Biochemist: Which surface of the target does the binder cover?

Structural biologist: Mostly an exposed face of β-strands and the adjoining loops, on a DUF2299 domain-containing protein from a Sulfolobales archaeon. The binder, a 93-residue minibinder, lays its first two helices across it. Both the structures and the effects on binding come from scoring modelled interfaces, with nothing measured.

Biochemist: The target sequence is: MASDAEVVNWFVELGMKVEKVTSGNYYFHITIGPPVGEGLKVSVLRKTPSSKYYVIAVNLDLPEDKLKERPELLTELKLDLLRMNVEFVFMPPDQEVPRTVQIAKLAFLDGLTSNEMLNLVTLVKNAAYLVLTRIYG

The starting binder is: SEYSLEEALEIAGDLLSLQIEEYEDEFEPKDYLGAFLYLLKYTDKEKADEIGIDGLEEAYEEVIEEYGIDPDTTKPLDLLSLVIEKVVEKYEN

Folding the sequences together gives this model.
């Protein structure tokens, strides 16, 4: 089983910018960003020492004006995220014009490899960029 | 299903936790129940359908009354944790 320190090292060795989040209520919480500059940061966290999985997540603020302007956009975003097989939630739920979306995946500790973890972090990151591209592109 | 009731609820809560922490004061407590149910459906649709929004709202109201909670001044994560405990009590077995 991979340790939290090993997971950190997998991304550090790839040259990603790994930052520890010390102000939260999680046993383990890092953000993973691009090697240099500004870019999307992906959270990787374990709530407690006994948690059997990491949560890999990104939260995005959604522009109200863009969603109102294009009523079909929300449905298109939901279909894209479903096709990518990521968990997601728009807040507030069941609204025509939600204010945020969280995109997430679980990574179970049992049998976790560096390649598997990289693929899941990349999946969540790509899903978030797809949302941004749909809205702003 | 793959999960016990408690496991499914824990996973759904953990999936939602970062959003709650980052947007703590942005949404009403009942909005988080809807989001929780939505994530629970991803985790275990059968359990989510059994509980439903009505089951979550009932547990929420019981928690409010039992603990004398003011939802406007209580952290949403603390409130959700209590609701999850109540749901386990009500639906286990």
């Amino acid at each position: 089983m991979a340790s939290d320190a090993e997971v950190v090292n997998w991304f550090v060795e790839l040259g990603m910018k790994v930052e520890k989040v010390t102000s939260g209520n999680y046993y383990f919480h890092i953000t993973i960003g691009p090697p240099v500059g500004e870019g999307l940061k992906v959270s990787v966290l374990r709530k407690t020492p006994s948690s059997k999985y990491y949560v890999i997540a990104v939260n995005l603020d959604l522009p109200e004006d863009k969603l109102k302007e294009r009523p079909e956009l929300l449905t298109e975003l939901k279909l894209d995220l479903l096709r990518m097989n990521v968990e997601f939630v728009f807040m507030p739920p069941d609204q025509e014009v939600p204010r945020t979306v969280q995109i997430a995946k679980l990574a179970f500790l049992d049998g976790l490899t560096s390649n598997e973890m990289l693929n899941l972090v990349t999946l969540v990151k790509n899903a978030a960029y797809l949302v941004l591209t749909r809205i702003y592109g | 299903s793959e999960y016990s009731l408690e496991e499914a609820l824990e996973i759904a809560g953990d999936l939602l936790s970062l959003q709650i922490e980052e947007y703590e004061d942005e949404f009403e407590p009942k909005d988080y129940l809807g989001a929780f149910l939505y994530l629970l459906k991803y985790t275990d649709k059968e359990k989510a359908d059994e509980i439903g929004i009505d089951g979550l709202e009932e547990a929420y109201e019981e928690v409010i009354e039992e603990y004398g909670i003011d939802p406007d001044t209580t952290k949403p994560l603390d409130l959700l944790s209590l609701v999850i405990e109540k749901v386990v009590e009500k639906y286990e077995n």

Each variant is compared with the parent, the best design so far. What does D31E do?

Structural biologist: It is predicted to bind about as well as the parent. In the second helix, the longer acid trades contact with target P93 for the neighbouring P92. Neither proline offers it a charged partner, and D31 stays.

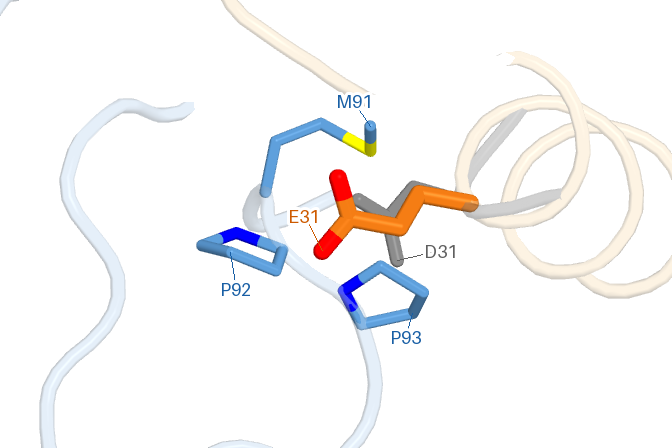
D31E near target M91, P92 and P93, with the old side chain gray, the new one orange and target residues blue. These views use one predicted model apiece and draw its polar contacts as dashes; some don't hold up in repeat predictions, and the text doesn't count them.

Biochemist: And Y38M, further along that helix?

Structural biologist: The score is essentially level. Tyrosine rests against target F88 and V89, whereas methionine only grazes target V89 and P93. The ring seems dispensable, but the substitution is not kept.

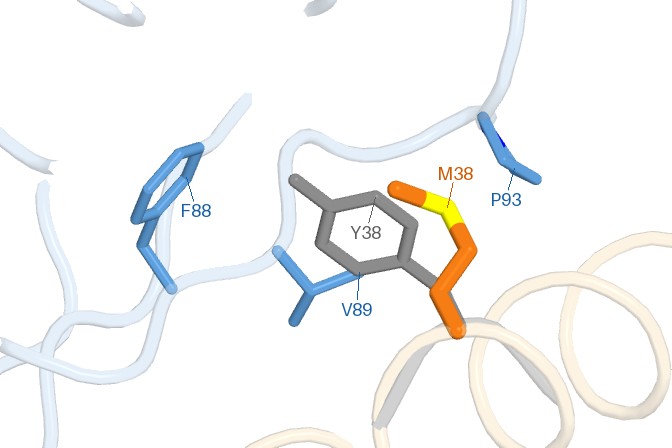
Y38M beside target F88, V89 and P93.

Biochemist: What about Y23L, in the first helix?

Structural biologist: That is expected to hurt. Tyrosine lies against target N59 and T100 and hydrogen-bonds to target D61. Leucine, shorter and nonpolar, keeps only the T100 contact, and binder E26 also loses its salt bridge to target R99. Y23 stays.

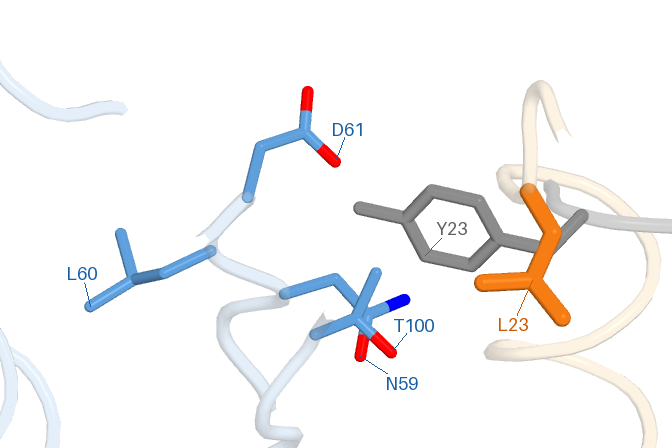
Y23L with target N59, D61 and T100.

Biochemist: Does L16I matter?

Structural biologist: It is predicted to make little difference. Either isomer merely brushes target V89 and Q102, so branching probably counts for little here. The parent is unchanged.

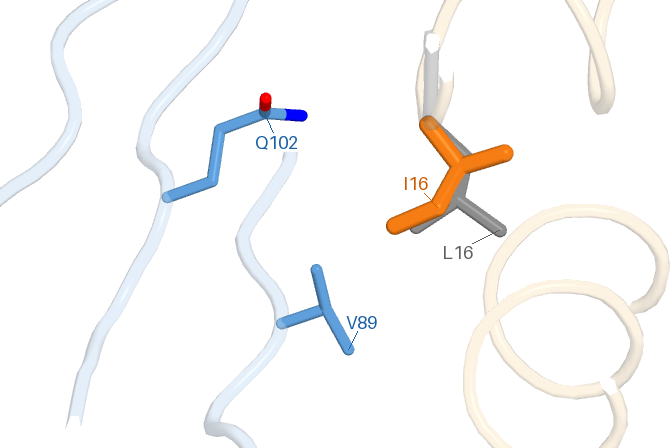
L16I near target V89 and Q102.

Biochemist: How does D14S fare?

Structural biologist: It is predicted to bind worse, so it is dropped. Serine preserves the hydrogen bond to target Y53 but loses aspartate's close fit against that ring and target K47. It also removes a negative charge near the lysine, and binder E21 loses its hydrogen bond to target Y26.

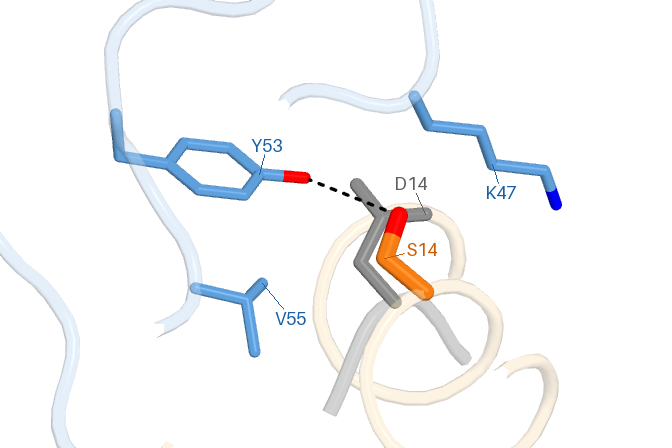
D14S with target K47, Y53 and V55.

Biochemist: What happens with Y23F?

Structural biologist: This variant is inferior by the score and is set aside. The ring still meets target N59 and T100, but without a hydroxyl it cannot hydrogen-bond to target D61. Leucine lacks that bond too, which suggests the hydroxyl matters, although both variants also lose contacts elsewhere.

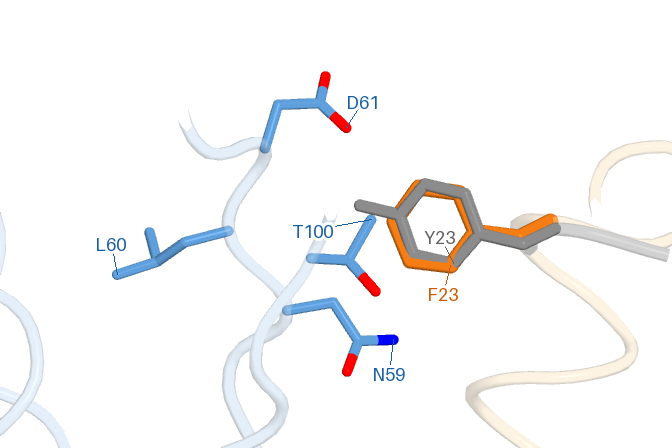
Y23F with target N59, D61 and T100.

Biochemist: And L77I, in the fifth helix?

Structural biologist: The model finds it about as likely to bind. Both side chains sit at the fringe, scarcely reaching target K47, so L77 remains.

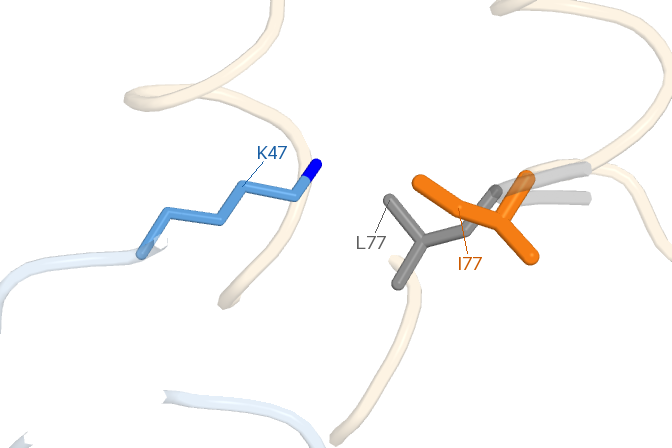
L77I near target K47.

Biochemist: What does the charge reversal E22R do?

Structural biologist: It is expected neither to help nor to hurt. Arginine stays against target N59 and replaces glutamate's hydrogen bond to it with a salt bridge to target D61, while binder Y23 loses contact with target N59. The gains and losses may cancel, and E22 stays.

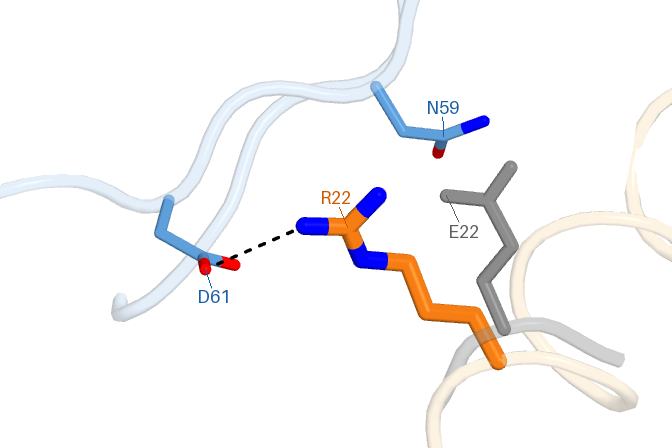
E22R with target N59 and D61.

Biochemist: How about D14Q?

Structural biologist: It is predicted to destabilize the complex. Glutamine retains the contacts with target K47 and Y53, hydrogen bond included, yet binder S17 and E21 lose hydrogen bonds to target Y26. Serine and glutamine are both neutral, so I infer that aspartate's charge is useful, perhaps along with its compact shape. D14 is retained.

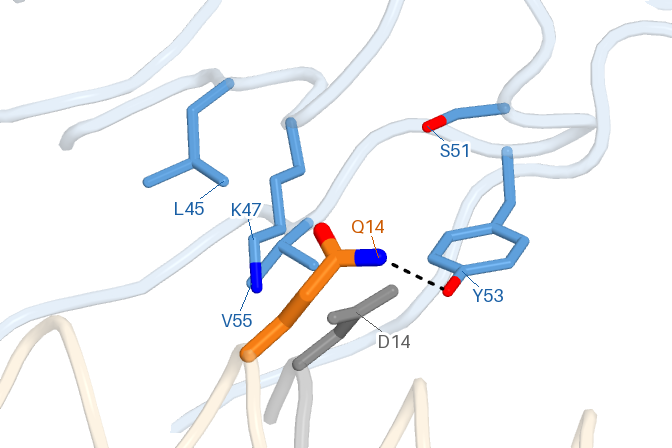
D14Q with target L45, K47, Y53 and V55.

Biochemist: And I11F?

Structural biologist: By the model, it is less likely to bind, so I11 stays. Phenylalanine touches target Y53 and L106 just as isoleucine does, but binder Q19 loses a backbone hydrogen bond with target Q102. The bulkier ring may nudge the helix, though the local contacts do not explain the result.

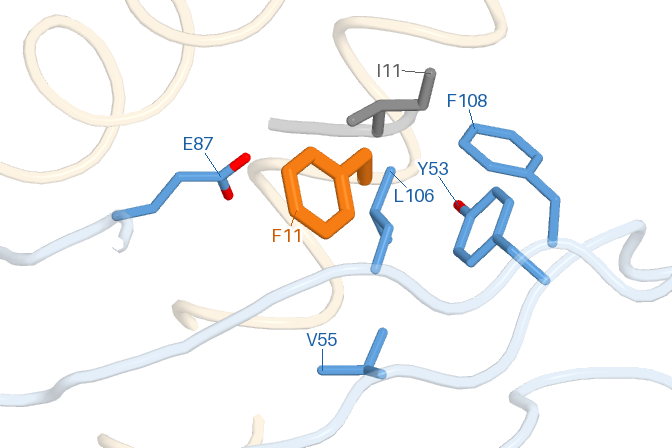
I11F with target Y53, L106 and F108.

Biochemist: What comes of Q19T?

Structural biologist: It is predicted to bind better, and it becomes the parent. Glutamine leans on target M91 and Q102 and hydrogen-bonds to target T100. Threonine instead hydrogen-bonds to target N59 and Q102, keeping the backbone bond with Q102, while binder F27 gains contact with target T100. A short side chain with a hydroxyl seems to fit well between these amides.

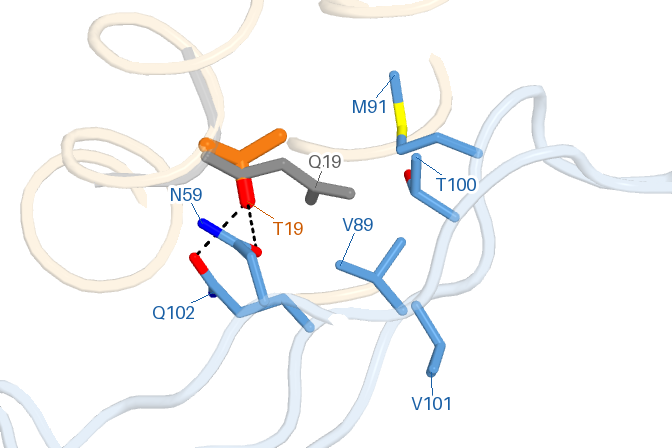
Q19T with target N59, M91, T100 and Q102.

Biochemist: What does E21N do on that parent?

Structural biologist: Predicted binding hardly moves. The shorter asparagine no longer rests on target Y26 but still hydrogen-bonds to it, which may be enough. E21 stays.

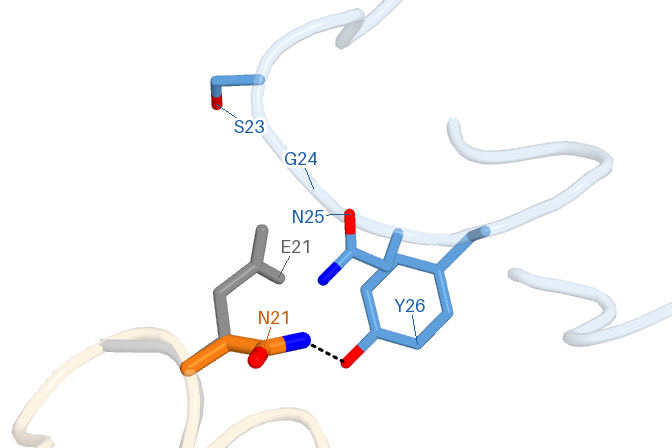
E21N beside target N25 and Y26.

Biochemist: And A35E, in the second helix?

Structural biologist: That is expected to hurt badly, and it is discarded. Alanine sits against target M91, and glutamate extends to target V89 and P93 as well. This puts a charge among nonpolar side chains, where shedding water is costly. Binder F27, D31 and Y38 also lose contacts, so crowding probably contributes.

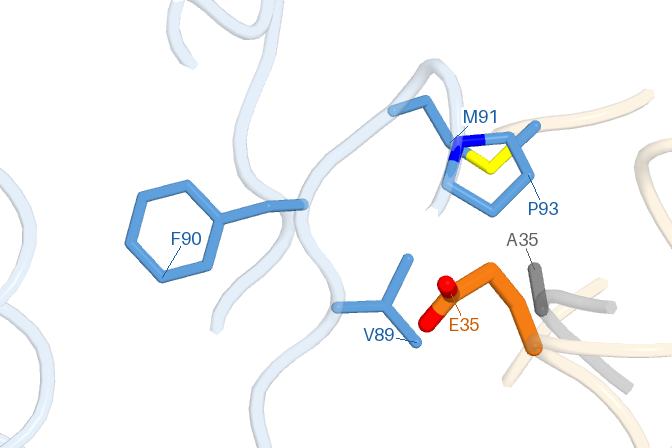
A35E with target V89, M91 and P93.

Biochemist: How does Y38V compare?

Structural biologist: It is superior by the score and joins T19 in the parent. Valine keeps the contact with target V89 but gives up target F88, and binder Y42 loses a hydrogen bond to that residue's backbone. Those losses cannot explain a gain. A compact, branched group may simply sit better here, since methionine, on the earlier parent, also removes the ring without a predicted benefit.

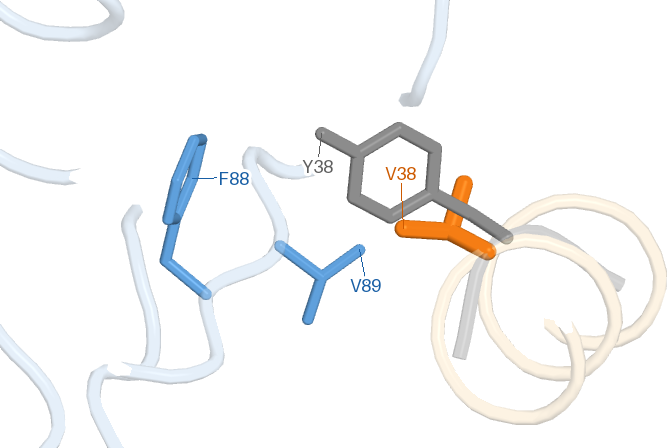
Y38V beside target F88 and V89.

Biochemist: What about its neighbour, L39F?

Structural biologist: The complex is predicted to be about equally stable. Leucine touches target V89, and phenylalanine adds target E87 and Q102, while binder Y42 regains its bond to the target F88 backbone. The ring's new neighbours are polar, which may limit its value. L39 stays.

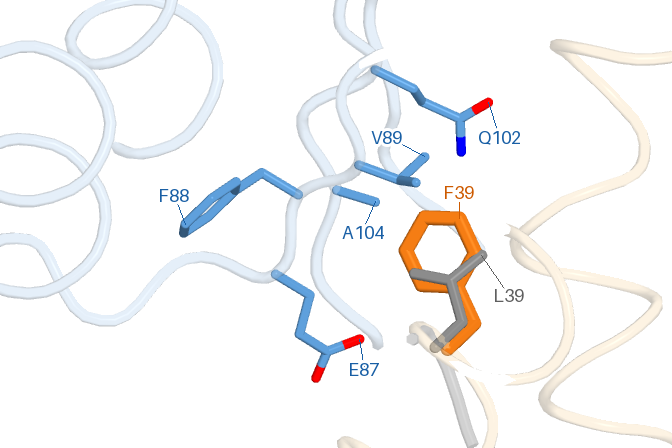
L39F with target E87, V89 and Q102.

Biochemist: And D31E on the current parent?

Structural biologist: Again the score barely shifts. Aspartate now touches target P92 and P93, and glutamate only P92. Either acid seems acceptable beside this loop, and D31 remains.

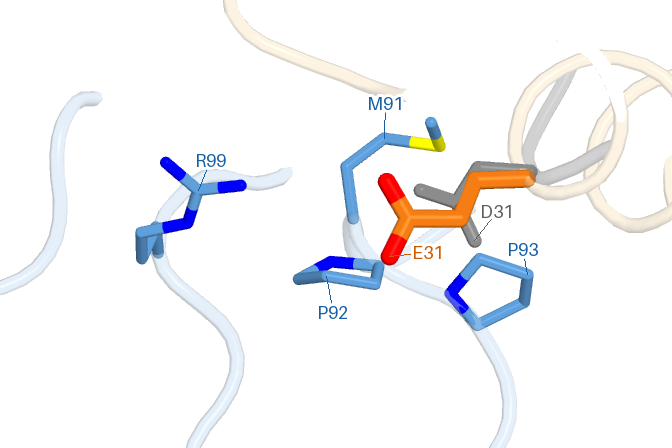
D31E with target P92, P93 and R99.

Biochemist: What does E22K do?

Structural biologist: It is predicted to bind much like the parent and is not adopted. Lysine loses the hydrogen bond to target N59 and makes only glancing contact, while binder L18 slips off target A57. Together with arginine, this suggests that neither that bond nor the negative charge is essential.

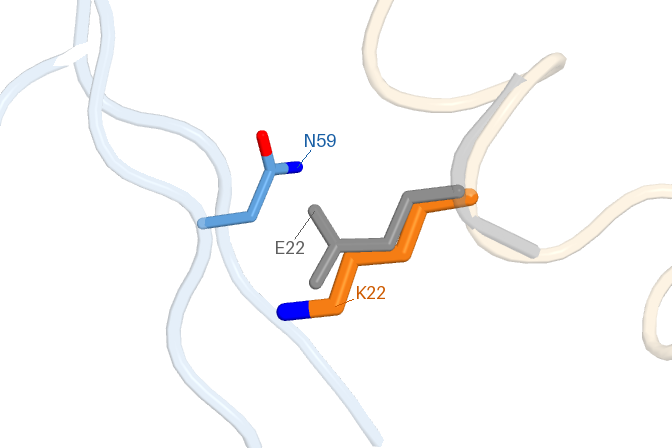
E22K near target N59.

Biochemist: Which design comes out best overall?

Structural biologist: The one carrying Q19T and Y38V. It is predicted to bind far better than the start, with a confidently modelled interface.

Its sequence is: SEYSLEEALEIAGDLLSLTIEEYEDEFEPKDYLGAFLVLLKYTDKEKADEIGIDGLEEAYEEVIEEYGIDPDTTKPLDLLSLVIEKVVEKYEN

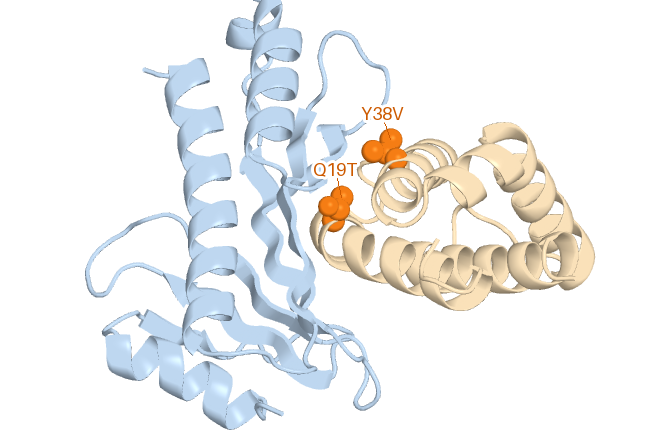
The final complex, with the target pale blue, the binder pale orange and the substituted side chains T19 and V38 as orange spheres.

Biochemist: So what does this target want from a binder?

Structural biologist: Along the first helix, the predictions favor well-placed polar groups: aspartate at 14 beside target K47 and Y53, threonine at 19 between target N59 and Q102, and tyrosine at 23 reaching target D61. Isoleucine is preferred to phenylalanine at 11. Along the second helix, they favor small nonpolar side chains, with alanine at 35 against target M91 and valine at 38 against target V89.

Binder L15, L18, F27, Y32 and Y42 supply further packing, and binder E26 pairs with target R99, though no variant tests these positions. Binder positions 16, 21, 22, 31, 39 and 77 tolerate the substitutions tried. The predictions argue against neutralizing 14, removing the hydroxyl at 23 and, most strongly, putting a long, charged side chain at 35.